Q: The target is a bacterial YopX domain-containing protein: MNSFKQWFRLINNQKPVGFLKILDDNTQLFSKDNYAWSTQKITYEKAFHWSGIVDRNNYPLFENDIIALRLTSQPNPKKQYMIIFDETLQQFFLNDLNSDERLTLFAGKLPIINKQEITFIGVSI

The starting nanobody, numbered sequentially, is: QVQLVETGGGLVQPGGSLRLSCTASGFTIKNKVLTWYRQAPGKQRELVAVISNFDGFTNYTDSVRGRFTISRDNTKNMVYLQMNSLKPEDTAVYYCNVYNSKSWGQGTQVTVSS

Backbone model:
């Protein structure tokens, strides 16, 4: 179950309702928990792309997820970011929730953020 | 006026080590995502290592992970690549850069040959 080309968080009626994986052969698998997968469809209005990274607990992070980053040089409260997919650049960024600052999430295929510093906060809907 | 100059390349036997240096001028490397790329003859330039602009987190392609270490010295405005356990497949011209910069230096040749 590791060969897939796309992975999404699914949203319906302004709530997360499950997940979708599209396998390399275009088979669509749905799950409510990312553990039990089947071909039984889940109704959804929006699908948020998997960002390519996981948090400190190895749970996947998706577009529109809100995360907190612990900065090693600062003992202060964690800064919060929203994961954004820029469709023009076909790239993921972190947008600071309290400013116009935008951070790069990857250099090429390499994540530039240590997953041990990432805490999942919620999903922006 | 923005310039990155790579040095420290050379000829080394398999299993050997080299330390590459990159000096930045015309801008400060503080708060920049810094990278090393390499280009072997007849191949496309490939990303080898990256060091993050906040926190100093590093990452590497699988072919060099555990053997290469990228580092930075913001006070000297320098980037380094320590290369250990070198293999013939590491033979290439190595370039440092700011990620997404279109401007490349001349690079430094690393040749691993018995």
């Amino acid at each position: 179950m590791n060969s897939f080309k796309q992975w999404f968080r699914l949203i319906n009626n302004q709530k997360p309702v499950g997940f979708l994986k599209i396998l390399d052969d275009n088979t669509q698998l749905f799950s409510k928990d990312n553990y039990a997968w089947s071909t039984q469809k889940i109704t959804y209005e929006k699908a948020f792309h998997w960002s390519g990274i996981v948090d400190r607990n190895n749970y996947p992070l998706f577009e529109n997820d809100i995360i907190a980053l612990r900065l090693t040089s600062q003992p202060n409260p964690k800064k919060q970011y929203m994961i954004i997919f820029d469709e023009t650049l076909q790239q993921f960024f972190l947008n600071d929730l309290n400013s116009d600052e935008r951070l790069t999430l990857f250099a090429g295929k390499l994540p530039i953020i240590n997953k041990q510093e990432i805490t999942f906060i919620g999903v922006s809907i | 006026q923005v310039q990155l100059v790579e040095t420290g390349g050379g000829l080394v036997q398999p299993g050997g080590s080299l330390r590459l240096s990159c000096t930045a001028s015309g801008f400060t490397i503080k708060n920049k995502v810094l990278t090393w790329y390499r280009q072997a003859p007849g191949k496309q330039r490939e990303l080898v290592a990256v060091i993050s602009n906040f926190d100093g987190f590093t990452n590497y392609t699988d072919s060099v992970r555990g053997r290469f270490t990228i580092s930075r010295d913001n006070t000297k405005n320098m980037v380094y690549l320590q290369m250990n356990s070198l293999k013939p497949e590491d033979t290439a011209v190595y370039y440092c850069n700011v990620y997404n910069s279109k401007s490349w230096g001349q690079g430094t040749q690393v040749t691993v040959s018995s």

A: All structures and binding outcomes here are computed, not measured.

Q: The starting nanobody has no reliable pose, so its CDR2 residue N53 has no assignable contacts. What does N53Y do to predicted affinity?

A: Raises it greatly, making this design the template. Y53 rests against target L103, and its ring probably supplies a hydrophobic surface that asparagine lacks.

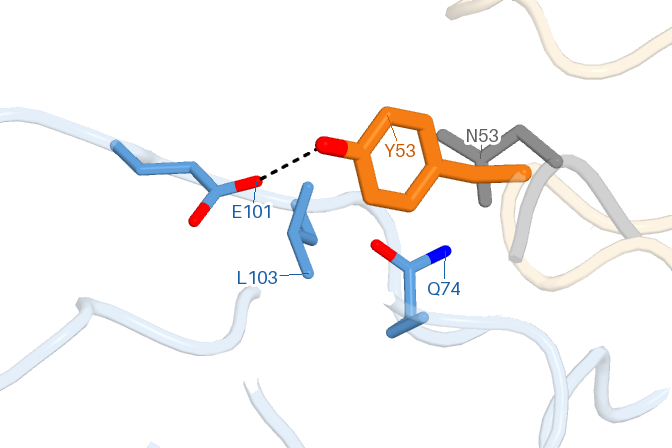
N53Y near target E101 and L103, with the old side chain gray, the new one orange and target residues blue. In every panel, a dashed line is a polar contact in that particular model; only those that persist from model to model count as bonds in the text.

Q: Next door, F54 touches target L71, L103 and I113. If I introduce F54I, does predicted binding go down?

A: Yes, it drops. I54 loses L103, although binder Y99 gains target T104. In this pose, the smaller side chain may not span the hydrophobic patch.

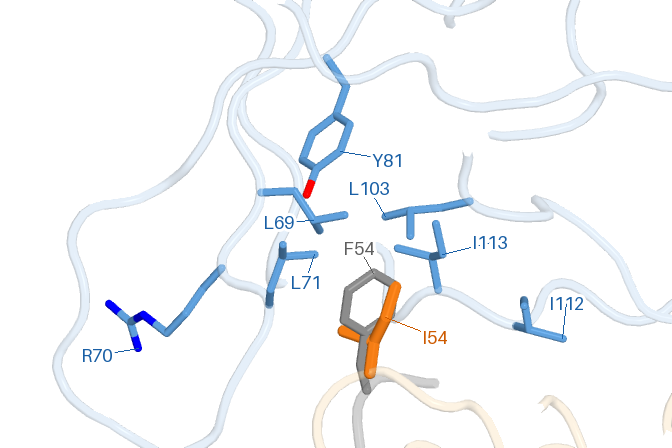
F54I amid target L71, L103 and I113.

Q: Y53 and F54 share target L103, while D55 grazes target S73. Would swapping the template for the Y53R, F54L, D55N design improve predicted binding?

A: No, a setback. R53 keeps L103 and forms a salt bridge with target E101, N55 brushes T72, S73 and E117, and Y99 gains T104. L54 retains only L71. Lost hydrophobic packing may outweigh the salt bridge, but no mutation is isolated.

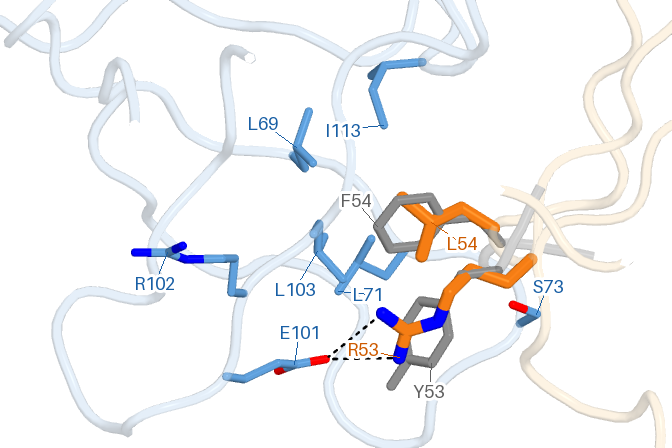
Y53R and F54L near target L71, E101 and L103.

Q: In CDR3, Y99 touches target A107 and hydrogen-bonds to the G108 backbone. Relative to the template, would Y99F be expected to raise or lower binding?

A: Lower it, most likely. F99 keeps A107 but lacks the hydroxyl for that bond, which may matter in this template.

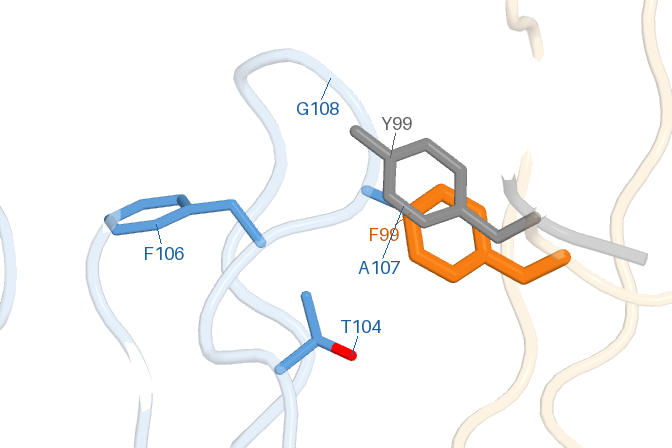
Y99F beside target A107 and G108.

Q: D55 in CDR2 only skims target S73. What does D55G do to predicted affinity?

A: Lowers it sharply, leaving no reliable pose. So faint a contact doesn't explain that; perhaps aspartate helps shape this version of the loop.

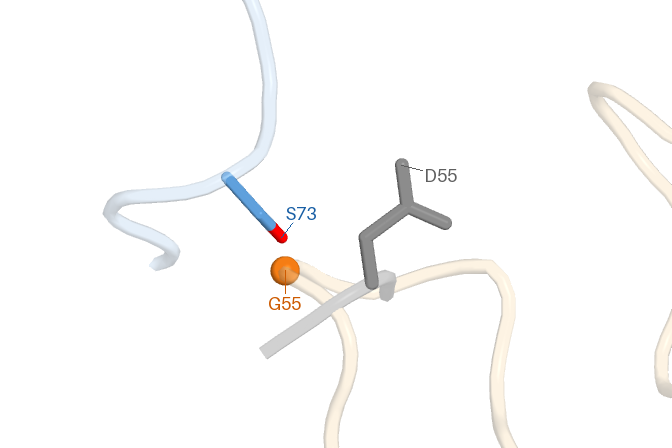
D55G near target S73, overlaid on the template's pose.

Q: N59, also in CDR2, touches target L110 and hydrogen-bonds to the P111 backbone. If I introduce N59Y, does predicted binding go down?

A: Yes, steeply, and the pose becomes uncertain. A bulky ring probably cannot reproduce the close polar contact of a short amide.

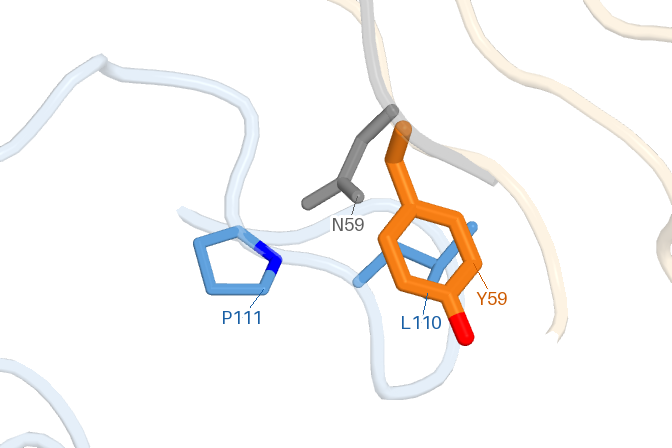
N59Y by target L110 and P111, superimposed on the template's pose.

Q: K30 in CDR1 has no stable contact, Y53 touches target L103, and F57 in CDR2 lies against target I112, I113 and N114. Would the K30S, Y53N, F57L design improve predicted binding?

A: No, a major setback, with no dependable pose. Undoing N53Y could be enough to explain it, so the other two mutations cannot be judged.

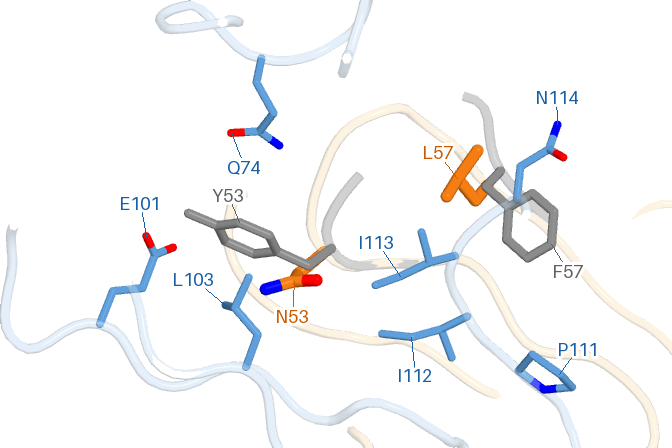
Y53N and F57L near target L103 and I112 to N114, laid onto the template's pose.

Q: S52 in CDR2 sits against target I112 and hydrogen-bonds to its backbone. Would S52F be expected to raise or lower binding?

A: Lower it, most likely by a lot. No convincing pose remains. Phenylalanine has no side-chain donor and probably crowds a spot that suits serine.

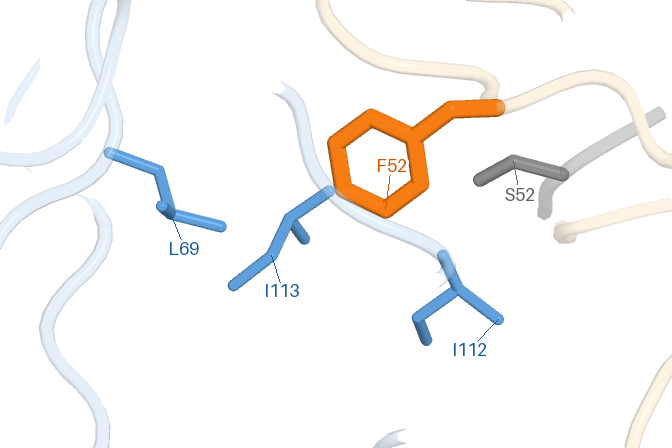
S52F near target L69, I112 and I113.

Q: V50 in CDR2 nestles against target A107, L110 and I112. What does V50N do to predicted affinity?

A: Lowers it drastically, and the nanobody has no clear placement. Burying a polar amide among those nonpolar side chains is probably costly.

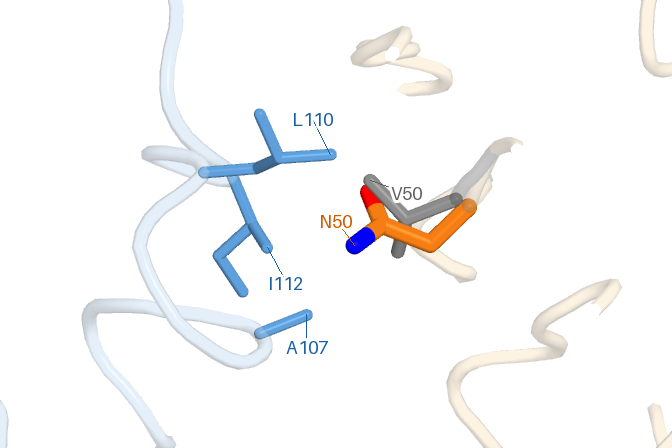
V50N among target A107, L110 and I112, shown in the template's pose.

Q: Back to Y53, which leans on target L103. If I introduce Y53F, does predicted binding go down?

A: Yes, it drops. F53 still touches L103 and D55 settles against target S73, but V50 loses target I112. The hydroxyl may help seat the loop, though it has no identified partner in this template.

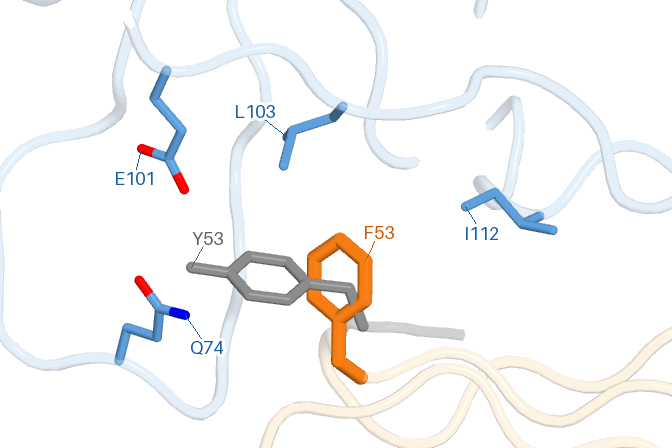
Y53F near target E101, L103 and I112.

Q: D55 has just its glancing contact with target S73. Would swapping the template for the D55K design improve predicted binding?

A: No, a large setback, without a trustworthy pose. As with glycine, the contacts don't say why, but this template seems to depend on the aspartate.

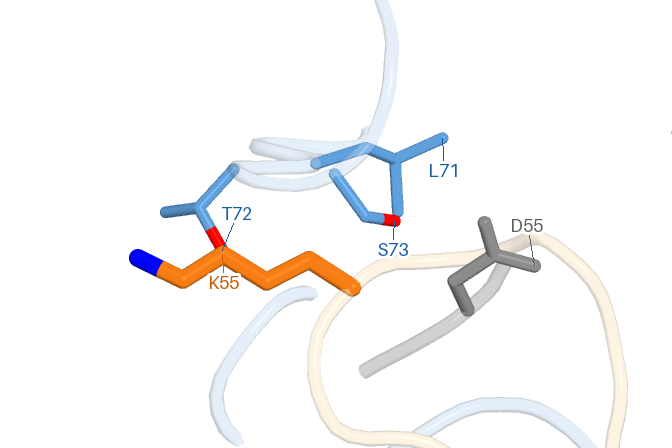
D55K near target L71, T72 and S73, overlaid on the template's pose.

Q: N59 meets target L110 and the P111 backbone. Would N59I be expected to raise or lower binding?

A: Lower it, most likely severely, and again the pose is unresolved. Isoleucine is much smaller than tyrosine, so losing the short polar group looks like the common cause.

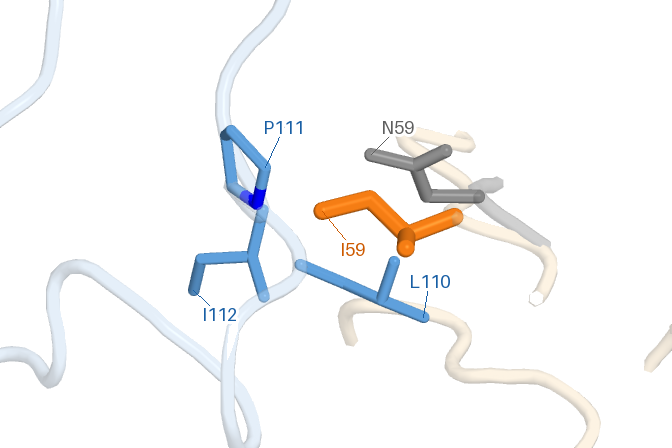
N59I near target L110, P111 and I112, placed on the template's pose.

Q: G56 in CDR2 makes no lasting contact with the target. What does G56D do to predicted affinity?

A: Raises it, and this design becomes the template. D56 makes no lasting contact either, though Y99 gains target T104. That gain also appears in designs that fare worse, so the contacts leave the improvement unexplained.

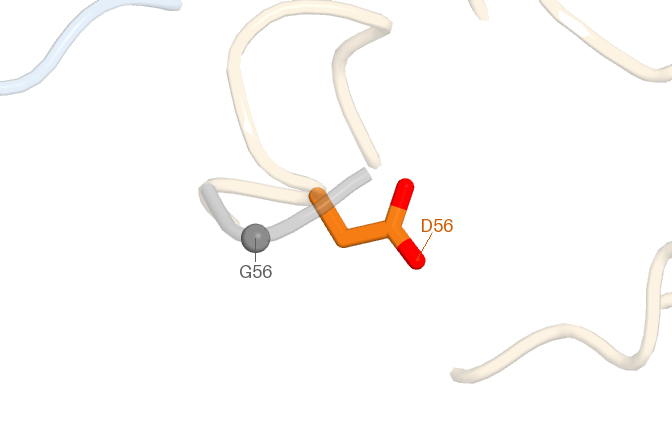
G56D, with no target residue close enough to draw.

Q: T58, in the same loop, also lacks a steady target contact. If I introduce T58G, does predicted binding go down?

A: No, it goes up, and the template takes on T58G. G58 makes no steady contact, but the Y53 backbone gains hydrogen bonds to target T72 and F54 reaches target Y81, while D55 loses packing on L71 and some bonds to T72. Glycine may let the loop settle differently.

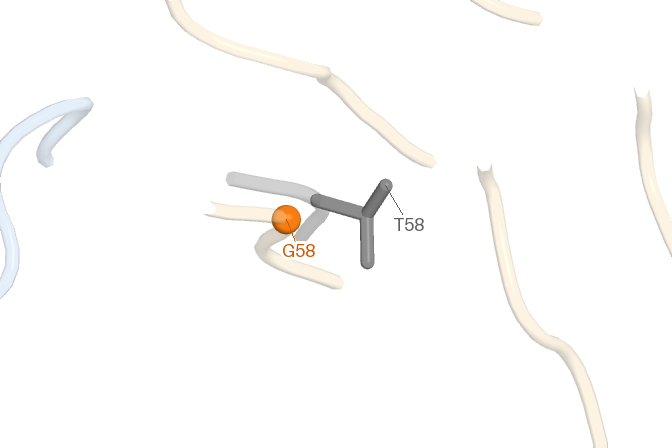
T58G, with no target residue near enough to show.

Q: F54 now touches target L69, L71, Y81, L94, I112 and I113. D55 has a salt bridge with target R70 and backbone bonds to R70 and T72, but sits near the like-charged E117. N59 still meets target L110 and P111. Would the F54I, D55G, N59T design improve predicted binding?

A: Yes, an improvement, and it becomes the template. The pose shifts. I54 touches target L69, Y81, L103 and I113, while G55 just brushes L71 and E117. T59 keeps the P111 backbone bond and packs against P111 and N114. Y53 trades its T72 bonds for one to E101, D56 bonds to the T72 and S73 backbones, and framework L47 loses A107.

F54I and D55G each hurt alone in an earlier template, so context seems to matter. D56 may take over the polar role of D55, but no single mutation can be credited.

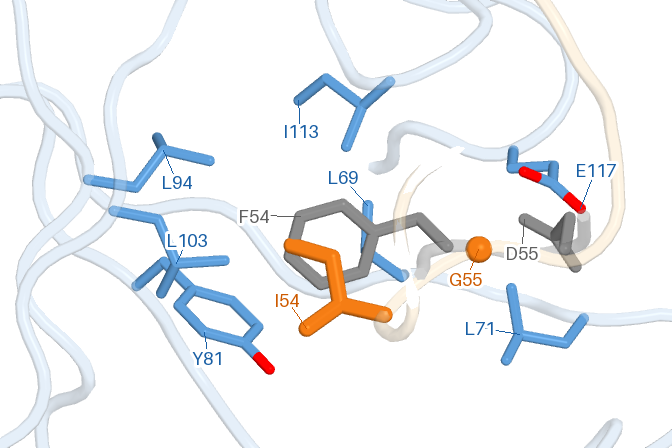
F54I and D55G near target L69, L71, Y81, L103, I113 and E117.

Q: Y99 now touches target T104 and A107 and bonds to the G108 backbone. Would Y99G be expected to raise or lower binding?

A: Neither; binding likely stays about the same, and the template stands. G99 has no stable contacts. Given the earlier cost of Y99F, the remodelled CDR2 may now carry enough of the interface to make this tyrosine dispensable.

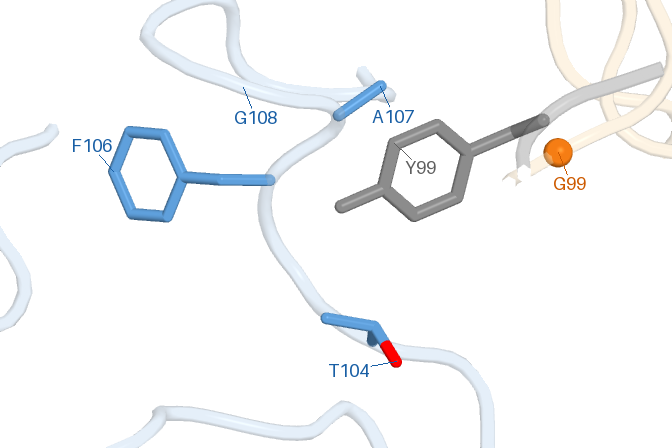
Y99G near target T104, A107 and G108.

Q: F57 lies against target N114 and E117, and its backbone bonds to E117. What does F57H do to predicted affinity?

A: Nothing meaningful, so the template keeps F57. H57 makes the same contacts, suggesting that either flat ring suits these polar neighbours.

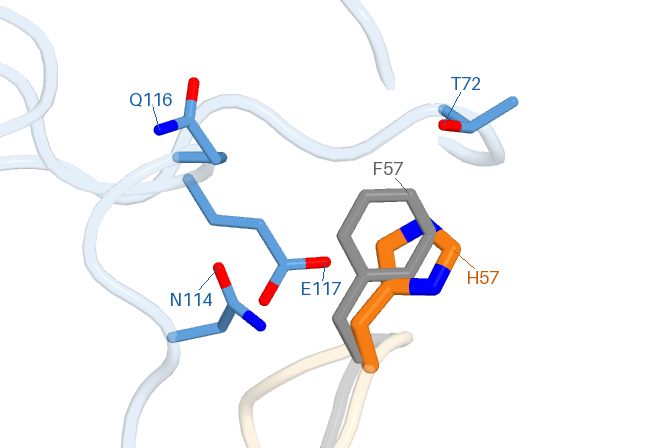
F57H beside target N114 and E117.

Q: Y99 still contacts target T104, A107 and G108. If I introduce Y99H, does predicted binding go down?

A: No, it holds steady, and the template is unchanged. H99 keeps only A107, which again suggests that this position now contributes little.

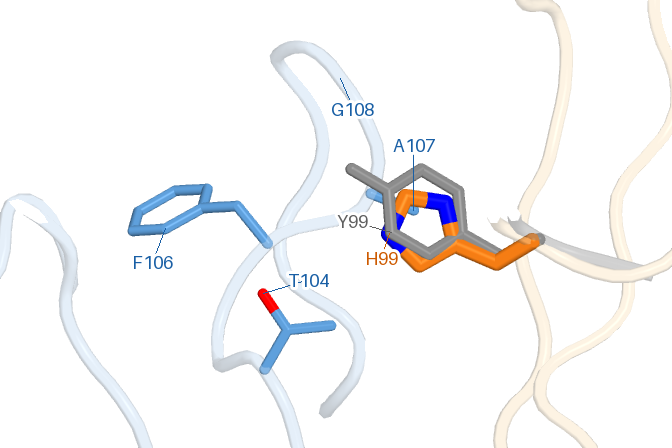
Y99H near target T104, A107 and G108.

Q: Which design comes out best overall?

A: The one carrying N53Y, F54I, D55G, G56D, T58G and N59T. It has a confidently modelled interface and is predicted to bind far better than the start: QVQLVETGGGLVQPGGSLRLSCTASGFTIKNKVLTWYRQAPGKQRELVAVISYIGDFGTYTDSVRGRFTISRDNTKNMVYLQMNSLKPEDTAVYYCNVYNSKSWGQGTQVTVSS

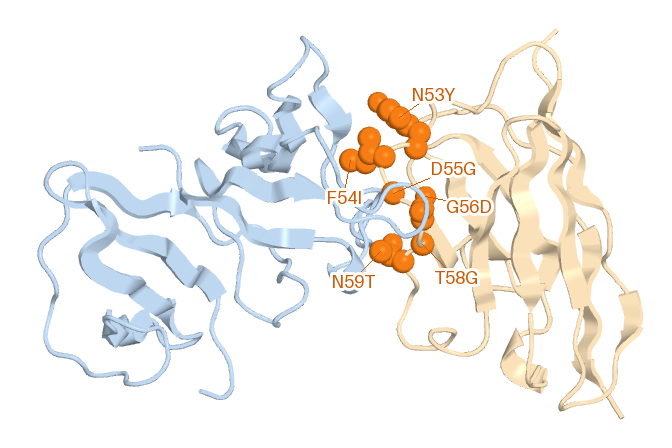
The final complex, with the target pale blue, the binder pale orange and side chains that differ from the start as orange spheres.

Q: What does this target want from a binder?

A: The predictions favor a CDR2 that covers hydrophobic side chains while hydrogen-bonding to exposed target backbone. Nonpolar V50 covers target A107, L110 and I112, with framework L47 and T61 also on L110. Position 53 does best as tyrosine, against target L103 and E101. Position 54 suits a hydrophobe matched to the pose, finally isoleucine against target L69, Y81, L103 and I113.

Short polar side chains are favored at 52 and 59, where serine bonds to the target's I112 backbone and asparagine or threonine to that of P111. Aspartate at 56, which ends up bonding to target T72 and S73, and glycine at 58 both help. Position 57 accepts phenylalanine or histidine, and 99 is tolerant in the final template.

The predictions disfavor a polar amide at 50, a bulky ring at 52, asparagine or phenylalanine at 53, and tyrosine or isoleucine at 59. F54I and D55G are best avoided in isolation, since they are favored only together with N59T in the loop carrying D56 and G58.